An arginine stands second in the chain of the target, the ribonuclease P protein component from Rhodothermus marinus, and begins a strand at one side of the binding site. The rest of the site takes in further strands, loops and arginine-rich helices. The binder is an 81-residue minibinder. All structures and binding effects here are inferred by computation, not observed.

Target sequence: MRLLYRVVPRSEVGADVPVQVGFSAGRQARRAVVRNRIRRLLRETYRLHQHPLVELFRNRPDTLTLMILYRADPAVARECIRRDLPEALRRLTEQLKNTLLEG

Starting binder: SSLREVFRRAFAPPLEETRVLDADGRVYPAEEEDYDEAEVFPFVFHADAILAGLGEEERREAERFLRELAERFGDFEFEFQ

In silico complex, binder last:
């Protein structure tokens, strides 16, 4: 599981929003049905855990651009995503709080 | 093509500003191995702004390039919060 992220002025993104998030099934899954399932798992799990990130950027002049990548074995995607993505989002939120306080 | 090079230069140099949080909870700058995903990331999020700044001929080429990216990486689903 990897999160790629960048904090960008809202004037440089196509919308005035706190977060833009993308979901990628990575390169290991080659079949469209499998890739679509992985993206759906990522999206559903993100939606359940998104609020601390969204609130962090709600009143800021910038946007978090976030790409959520699943790069492990497709066969264990459900277990891995459900276990690891919530923790990754929590850690990202804490990392960004520390960075934004220092900036 | 030269348009791909323009897009690559416009968004690729911020790789040191693009961060990765990995499965072990470590944070580090995006690596060259992550570059393909990092190159697609700005184009998908900023396509309208990129296209608005181009002339007619350049816009047609950019739209073709974005379509090729979508076919190659057609995994991206975007939500605005």
């Amino acid at each position: 599981m990897r999160l790629l992220y960048r904090v960008v002025p809202r004037s440089e993104v196509g919308a005035d929003v706190p977060v833009q998030v993308g979901f990628s099934a990575g390169r290991q899954a080659r079949r469209a049905v499998v890739r679509n399932r992985i993206r759906r798992l990522l999206r559903e799990t993100y939606r359940l855990h998104q609020h601390p990130l969204v609130e962090l950027f709600r009143n800021r002049p910038d946007t978090l651009t976030l790409m959520i990548l699943y790069r492990a074995d497709p066969a264990v995607a459900r277990e891995c995503i459900r276990r690891d993505l919530p923790e990754a989002l929590r850690r990202l939120t804490e990392q960004l709080k520390n960075t934004l306080l220092e900036g | 093509s030269s348009l791909r090079e323009v897009f690559r230069r416009a968004f690729a140099p911020p790789l040191e500003e693009t961060r990765v949080l990995d499965a072990d909870g470590r944070v580090y700058p995006a690596e060259e191995e992550d570059y393909d995903e990092a190159e697609v990331f700005p184009f998908v999020f900023h396509a309208d702004a990129i296209l608005a700044g181009l002339g007619e001929e350049e816009r047609r080429e950019a739209e073709r390039f974005l379509r090729e990216l979508a076919e190659r990486f057609g995994d991206f689903e975007f939500e605005f919060q």

The starting design has no dependable predicted placement on the target. Each trial makes one or more swaps in the incumbent, the best binder so far, and is judged against it.

Trial 1 swaps Ala23 to Lys and Phe76 to Tyr, both in binder loops and neither with a known partner on the target. The pair renders the binder no more or less sticky in the prediction, and the start remains the incumbent. The variant is also unplaced, so the added charge and hydroxyl cannot be tied to any contact.

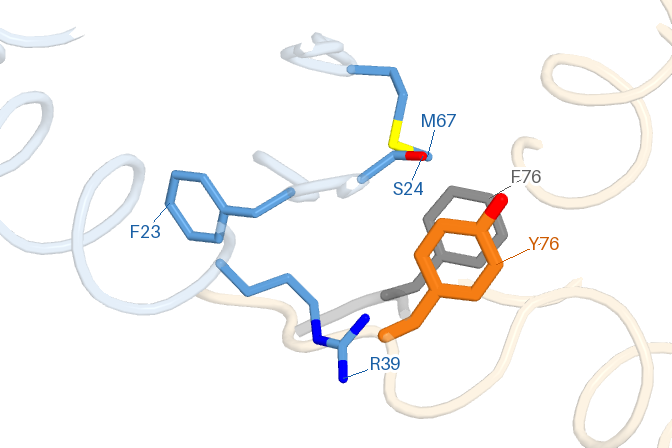
Phe76 to Tyr near target Phe23, Ser24, Arg39 and Met67, with the old side chain gray, the new one orange and the target's residues blue. Dashes in these pictures mark polar contacts in a single prediction; the text follows the consensus of the predictions, so the two can differ.

Trial 2 swaps Arg19 to Lys in the binder's first strand, where the arginine has no reliable contacts. Relative to the incumbent, this is predicted to be neutral for binding, and it is not kept. The position of the binder stays uncertain. Lysine preserves a long, positive side chain, which may be why little changes.

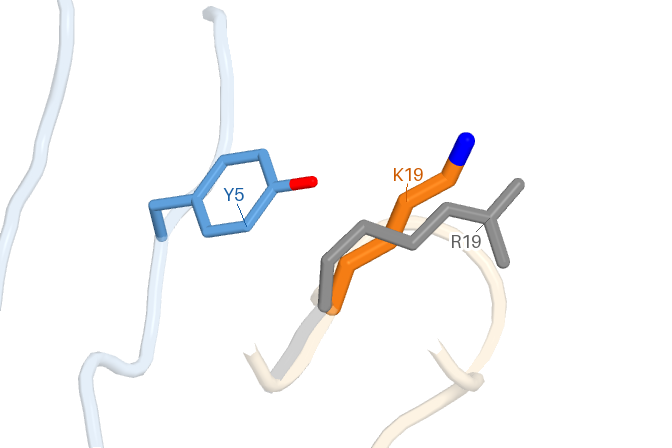
Arg19 to Lys, shown with target Tyr5.

Trial 3 swaps the same Arg19 to Asn, along with Phe41 to Trp in a loop that likewise has no established partner. Per the model, the pair probably does not alter affinity, and the incumbent stays. Removing a positive charge while enlarging an aromatic ring still leaves the binder without a settled place.

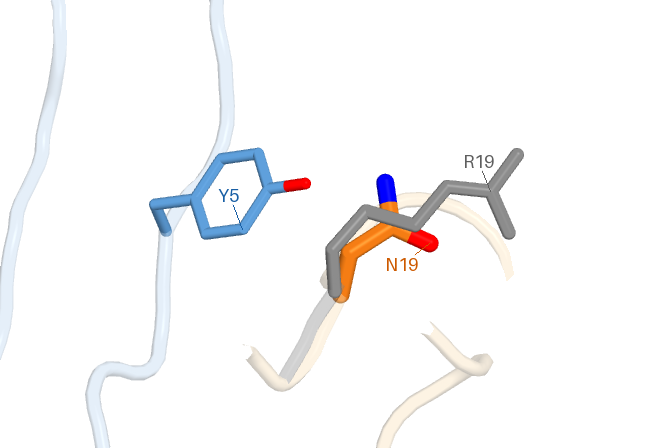
Arg19 to Asn, shown with target Tyr5.

Trial 4 swaps three loop residues whose contacts are undefined: Phe41 to Met, Glu77 to Lys and Glu79 to Arg. In a word, the predicted result is neutral, and none is carried forward. Turning two acids into bases might be expected to hurt against an arginine-rich target, but with neither design reliably docked, the trial says little about charge pairing.

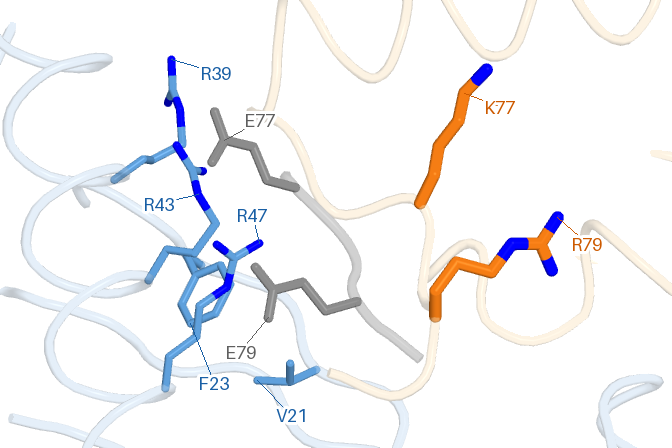
Glu79 to Arg and Glu77 to Lys, shown with target Val21, Phe23, Arg39, Arg43 and Arg47.

Trial 5 swaps Phe45 to Leu in the binder's third helix and Glu77 to Gln. Neither original residue can be placed against the target. The variant is modelled to engage the target about as strongly as the incumbent, which stays. Contacts do emerge: Leu45 rests against the target's Gln20, and the amide of Gln77 hydrogen-bonds to the target's Arg43. They suggest where the binder can sit, though they bring no advantage.

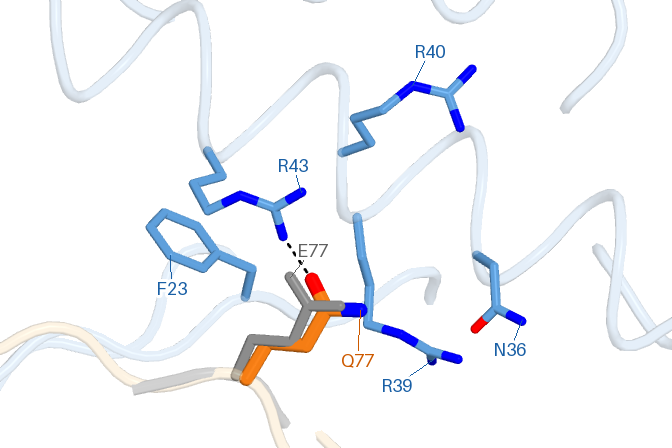
Glu77 to Gln, shown with target Phe23, Asn36, Arg39, Arg40 and Arg43.

Trial 6 swaps Asp24 to Glu and Glu77 to Ile, again loop residues with no assignable contacts. Carrying both, the design is predicted to be no different a binder from the incumbent, and the swaps are dropped. Glu24 grazes the target's Arg91, while Ile77 lies against the target's Phe23 and Arg43. Basic, amide and hydrophobic side chains at position 77 have now all come out level, though always alongside other swaps.

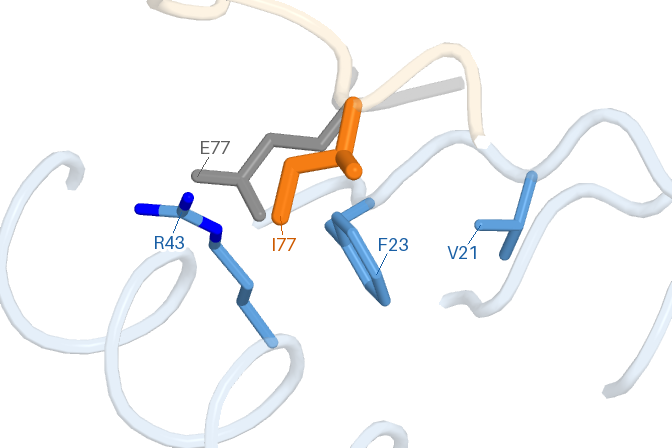
Glu77 to Ile, with the old binder overlaid on the new pose, near target Val21, Phe23 and Arg43.

Trial 7 swaps Arg19 to Glu in the first strand and Asp75 to Ser in a loop, both without known partners. The pair makes the binder less sticky in the prediction and is discarded. The variant has no trustworthy placement, so contacts cannot explain the loss. Charge reversal at position 19 is one candidate, but neither swap is tested alone.

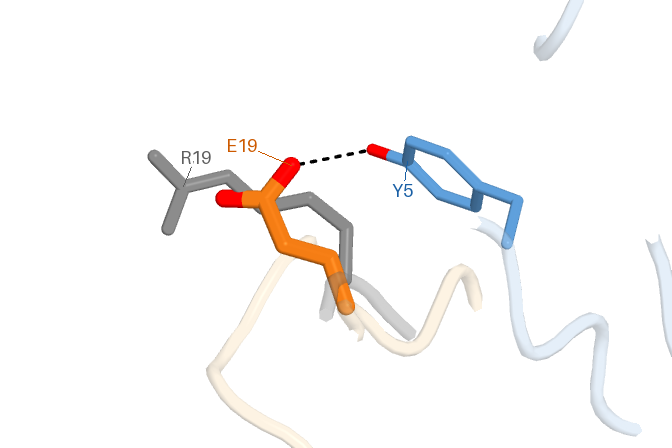
Arg19 to Glu, shown with target Tyr5.

Trial 8 swaps only Asp75 to Val, replacing the unplaced loop acid with a branched hydrophobic residue. Against the incumbent, this is computed to be neutral for binding, and it is not retained. The docking remains unresolved. The acid seems dispensable at this stage, which shifts some suspicion for the previous loss toward Glu19 without clearing Ser75.

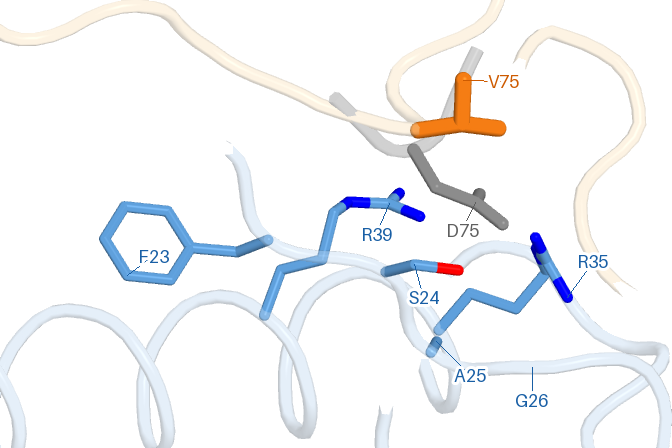
Asp75 to Val, shown with target Phe23, Ser24, Ala25, Gly26, Arg35 and Arg39.

Trial 9 swaps Leu21 to Phe and Val27 to Ala, in the binder's first and second strands, where no contacts are yet defined. The model says the pair probably lowers affinity, so the incumbent stands. There is still no reliable interface to inspect. Alanine favors strands less than valine does, and phenylalanine needs more room than leucine, so either could disturb this part of the binder.

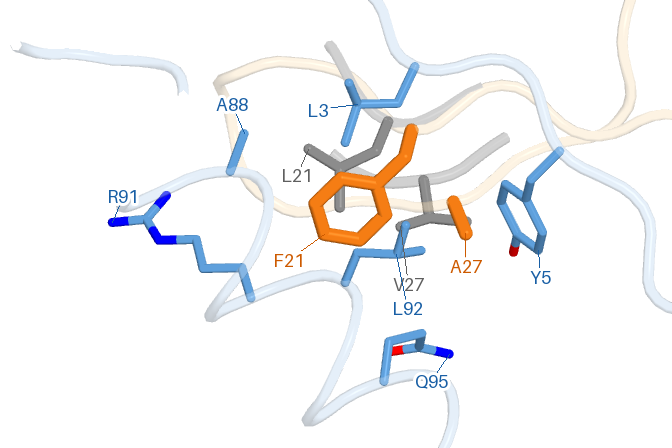
Leu21 to Phe and Val27 to Ala, shown with target Leu3, Tyr5, Ala88, Arg91, Leu92 and Gln95.

Trial 10 swaps Ala38 to Lys in the binder's second helix, another position with no known partner. The one-word forecast for binding is neutral, and alanine stays. The lysine gains no dependable contact. A flexible, charged side chain can often point into solvent, which may account for the tolerance.

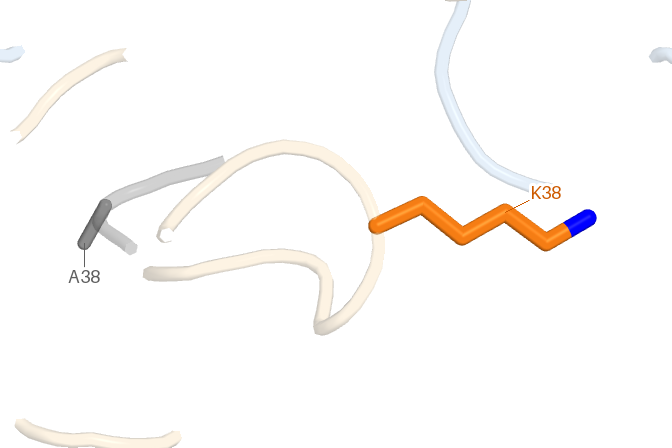
Ala38 to Lys, with the old binder overlaid on the new pose and no target residue near enough to draw.

Trial 11 swaps Pro14 to Ala in the binder's first helix, where the proline has no identifiable contact. The variant is predicted to engage the target more strongly than the incumbent and takes its place. Ala14 only brushes the target's Arg6, which seems too little to explain the gain. Alanine restores the backbone NH that proline lacks and loosens a rigid Pro13–Pro14 pair, so the benefit more likely comes through the binder's own shape. From here on, the incumbent has a defined position on the target.

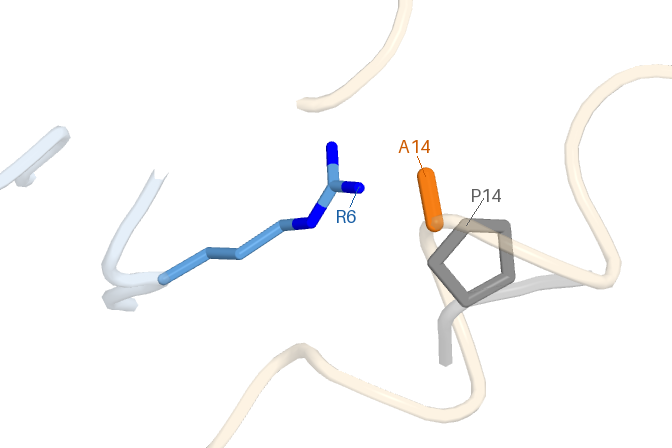
Pro14 to Ala, shown with target Arg6.

Trial 12 swaps Phe76 to Tyr and Phe80 to Arg in the binder's tail. Phe76 rests on the target's Met67, and Phe80 lies across the target's Ala15, Val17 and Gln20. With both swaps, the design is predicted to be a stronger binder, and it becomes the incumbent.

Tyr76 keeps Met67 and also reaches the target's Ser24. Arg80 gives up Ala15 but holds Val17 and Gln20. Elsewhere, binder Val20 meets target Leu4, and binder His46 loses its hydrogen bond and packing with target Arg6. Both new side chains combine a nonpolar body with a polar tip, which may suit these mixed surfaces. Neither can be credited alone, and Tyr76 brings no gain in the different setting of trial 1.

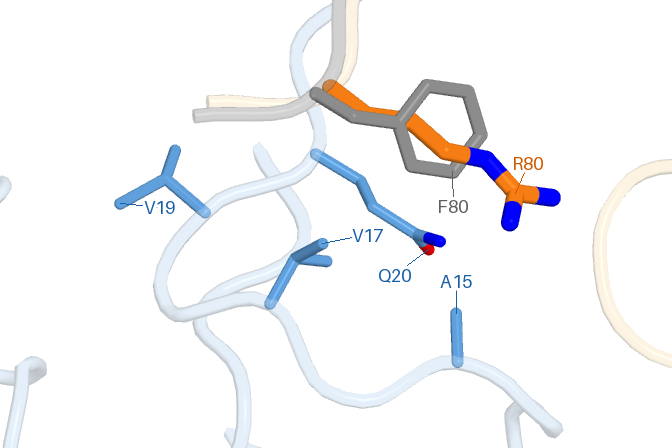
Phe80 to Arg, shown with target Ala15, Val17, Val19 and Gln20.

Trial 13 swaps Arg19 to Phe, Asp34 to Trp and Phe45 to Thr. Arg19 pairs its backbone with the target's Tyr5 and packs against that residue. Asp34, in the second helix, forms salt bridges with target Arg2 and Arg71 and touches target Leu4. Phe45 leans on target Gln20. Together the swaps leave the binder less sticky in the model, and all are rejected.

Phe19 preserves both interactions with Tyr5, but Trp34 merely lies against Arg2, and Thr45 makes no lasting contact. Binder Tyr28 also loses its hydrogen bond to Arg2, and binder Arg80 and Gln81 come away from target Gln20 and Gln50, respectively. The broken salt bridges and the smaller residue at 45 are the likelier causes, although the trial cannot separate the three swaps.

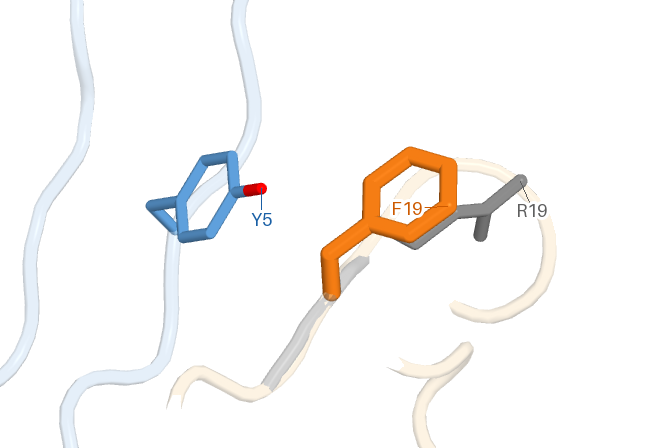
Arg19 to Phe, shown with target Tyr5.

Trial 14 swaps Ala23 to Tyr and Tyr76 to Thr. Ala23 makes a backbone hydrogen bond with the target's Met1, and Tyr76 covers the target's Ser24 and Met67. Relative to the incumbent, the pair is expected to be detrimental to binding, and it is set aside.

Tyr23 keeps the backbone bond but adds no contact with its ring, while Thr76 reaches only Met67. Binder Leu21 gains packing with target Leu3, and binder Gln81 loses it with target Gln50. Reduced coverage at 76 could contribute, but so could the bulk at 23, and the contacts do not settle which.

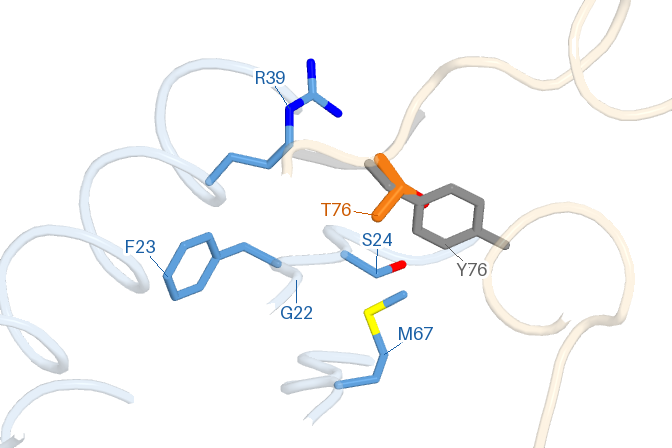
Tyr76 to Thr, shown with target Gly22, Phe23, Ser24, Arg39 and Met67.

Trial 15 swaps Ala23 to Lys and Phe41 to His. Ala23 has its backbone bond to target Met1, and Phe41 sits on the target strand at Thr65, Leu66 and Met67. Per the model, the pair probably boosts affinity, and this variant is the new incumbent.

Lys23 retains the backbone bond, while His41 has no persistent target contact. Around them the interface rearranges. Binder Tyr35 and Phe45 settle onto target Leu4 as binder Val20 leaves it, and the backbone of binder Ala38 hydrogen-bonds to target Ser24. Binder Asp75 and Glu77 lose backbone hydrogen bonds to target Arg39 and Phe23, respectively. Withdrawing the phenyl ring may let the neighboring helices seat better, though a contribution from Lys23 cannot be excluded.

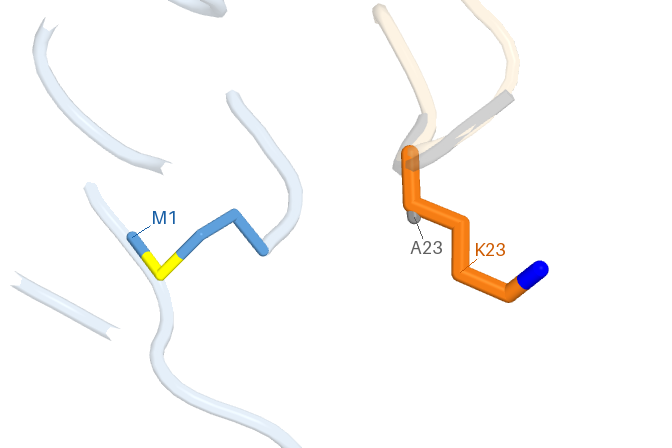
Ala23 to Lys, shown with target Met1.

Trial 16 swaps Glu37 to Asp, Phe73 to Tyr and Tyr76 to Pro. Glu37, in the second helix, forms salt bridges with target Arg2 and Arg71 and packs against target Leu69 and Arg71. Phe73, in the fourth helix, has no steady partner on the target, and Tyr76 rests on target Met67. Summed up in a word, predicted binding is better, and all three swaps go forward.

Asp37 keeps both salt bridges and the Arg71 packing but lets go of Leu69. Tyr73 stays off the target, and Pro76 only skims target Gly22, Phe23 and Met67. Binder Arg80 gains target Gln20 and loses Ala15, binder Asp75 loses a salt bridge to target Arg39, and binder Glu79 leaves target Phe23. These contacts do not explain the gain. A shorter acid and a stiffer loop may pay less for being held in place. Evidently position 76 does not need an aromatic ring, so losing one is a weak explanation for trial 14.

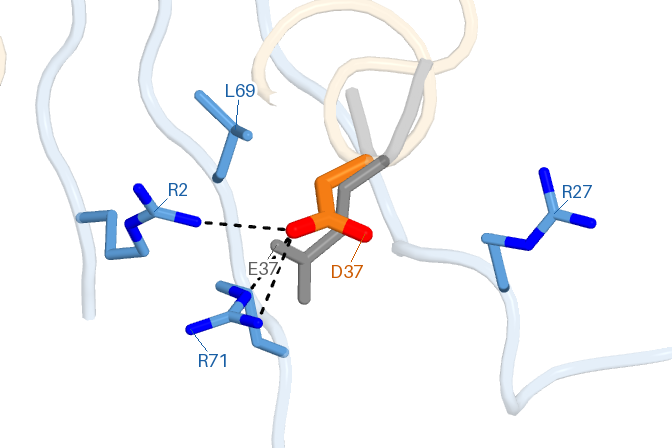
Glu37 to Asp, shown with target Arg2, Arg27, Leu69 and Arg71.

Trial 17 swaps His41 to Phe and Gln81 to Asn. His41 stands clear of the target. Gln81, at the binder's C terminus, makes a backbone hydrogen bond with target Val19 and packs against target Gln50 and Val54. The variant is predicted to engage the target far less strongly than the incumbent and is discarded.

Phe41 does not recover its earlier contacts, and the shorter Asn81 keeps only Val54. Binder Val20 returns to target Leu4, binder Val44 meets target Met67, and binder His46 hydrogen-bonds to target Arg6. However, binder Tyr35, Ala38 and Glu39 lose their respective contacts with target Leu4, Ser24 and Gly26. This partly undoes the rearrangement of trial 15, which points toward position 41, but the loosened tail is also a plausible cause.

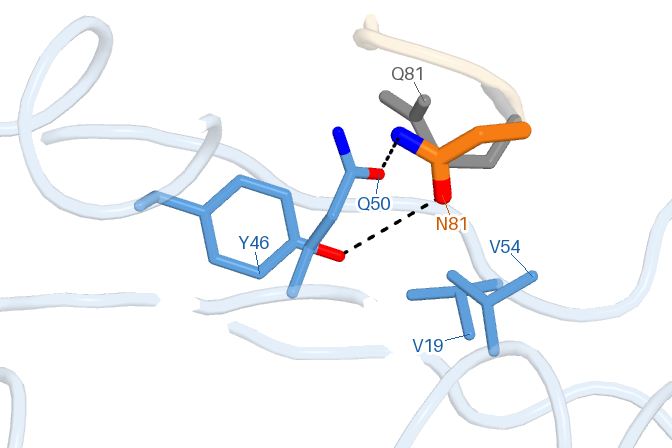
Gln81 to Asn, shown with target Val19, Tyr46, Gln50 and Val54.

Trial 18 swaps Ala38 to Val and Phe78 to Val. The backbone of Ala38 hydrogen-bonds to target Ser24, and the ring of Phe78, in the tail, spreads over target Gln20, Val21, Gly22 and Thr65. Carrying both swaps, the design is modelled as a much weaker binder, and the incumbent is kept.

Val38 packs against target Met67 and Leu69 but loses the hydrogen bond, and Val78 touches only Gln20. Binder Glu39 gains a backbone hydrogen bond to Ser24 while leaving target Gly26, and binder Glu77 gains a salt bridge with target Arg43. Glycine leaves a hollow on a strand's face that an aromatic ring covers well, so shrinking Phe78 is a likely cost. Valine is also a poorer helix former than alanine, and Val38 may share the blame.

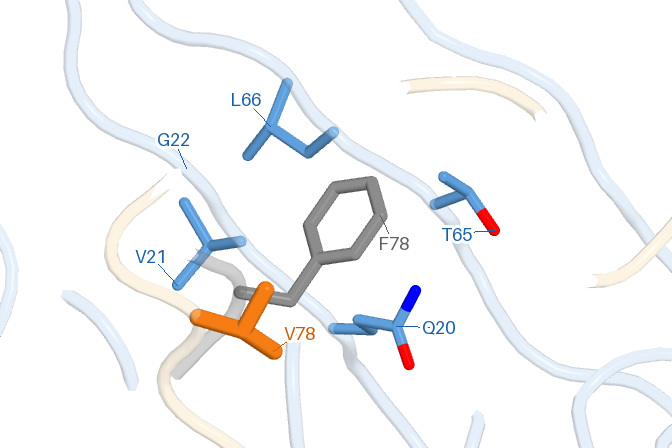
Phe78 to Val, shown with target Gln20, Val21, Gly22, Thr65 and Leu66.

The best design overall comes from trial 16. It differs from the start by Pro14 to Ala, Ala23 to Lys, Glu37 to Asp, Phe41 to His, Phe73 to Tyr, Tyr76's forerunner Phe76 to Pro, and Phe80 to Arg. It is predicted to bind far better than the start, with a confidently modelled interface.

Final binder: SSLREVFRRAFAPALEETRVLDKDGRVYPAEEEDYDDAEVHPFVFHADAILAGLGEEERREAERFLRELAERYGDPEFERQ

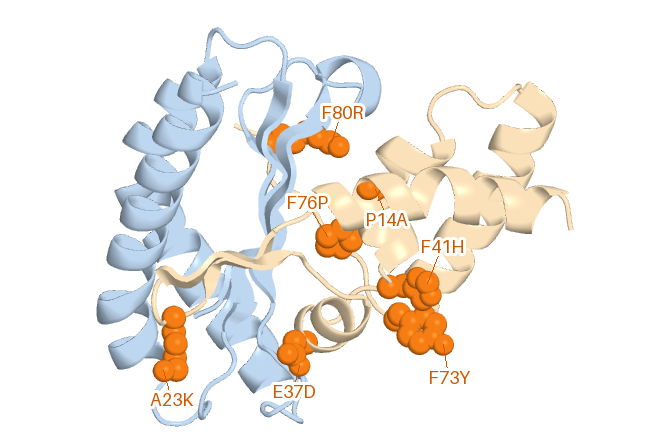
The whole final complex, with the target pale blue, the binder pale orange and the side chains that differ from the start as orange spheres.

The predictions favor a binder that pairs its backbone with two target strands. On one side, binder residues 19, 21 and 23 bond to target Tyr5, Leu3 and Met1, with binder Leu21 also packing against target Leu3, Arg91 and Leu92. On the other, binder Glu79 and Gln81 bond to target Val21 and Val19. Between them, the favored design covers the target's sheet with large hydrophobic residues: Tyr35 on target Leu4, Phe45 on Leu4, Thr65 and Met67, and Phe78 over Gly22 and its neighbors.

The target's arginines are met by acids. Binder Asp34 and Asp37 pair with target Arg2, and Asp37 also with Arg71. Binder Glu17 pairs with target Arg6, Glu39 with Arg35 and Arg39, and Glu79 with Arg43 and Arg47. Some of these pairings are features of the modelled complex that no trial tests.

The clearest single preference is alanine over proline at binder position 14. Evidence from combined swaps also favors alanine over valine at 38, histidine over phenylalanine at 41, a long polar-tipped residue at 80 and glutamine over asparagine at 81. On the same indirect evidence, the predictions argue against replacing the acid at 34 with a bulky ring, or shrinking Phe45 or Phe78 to a small branched residue.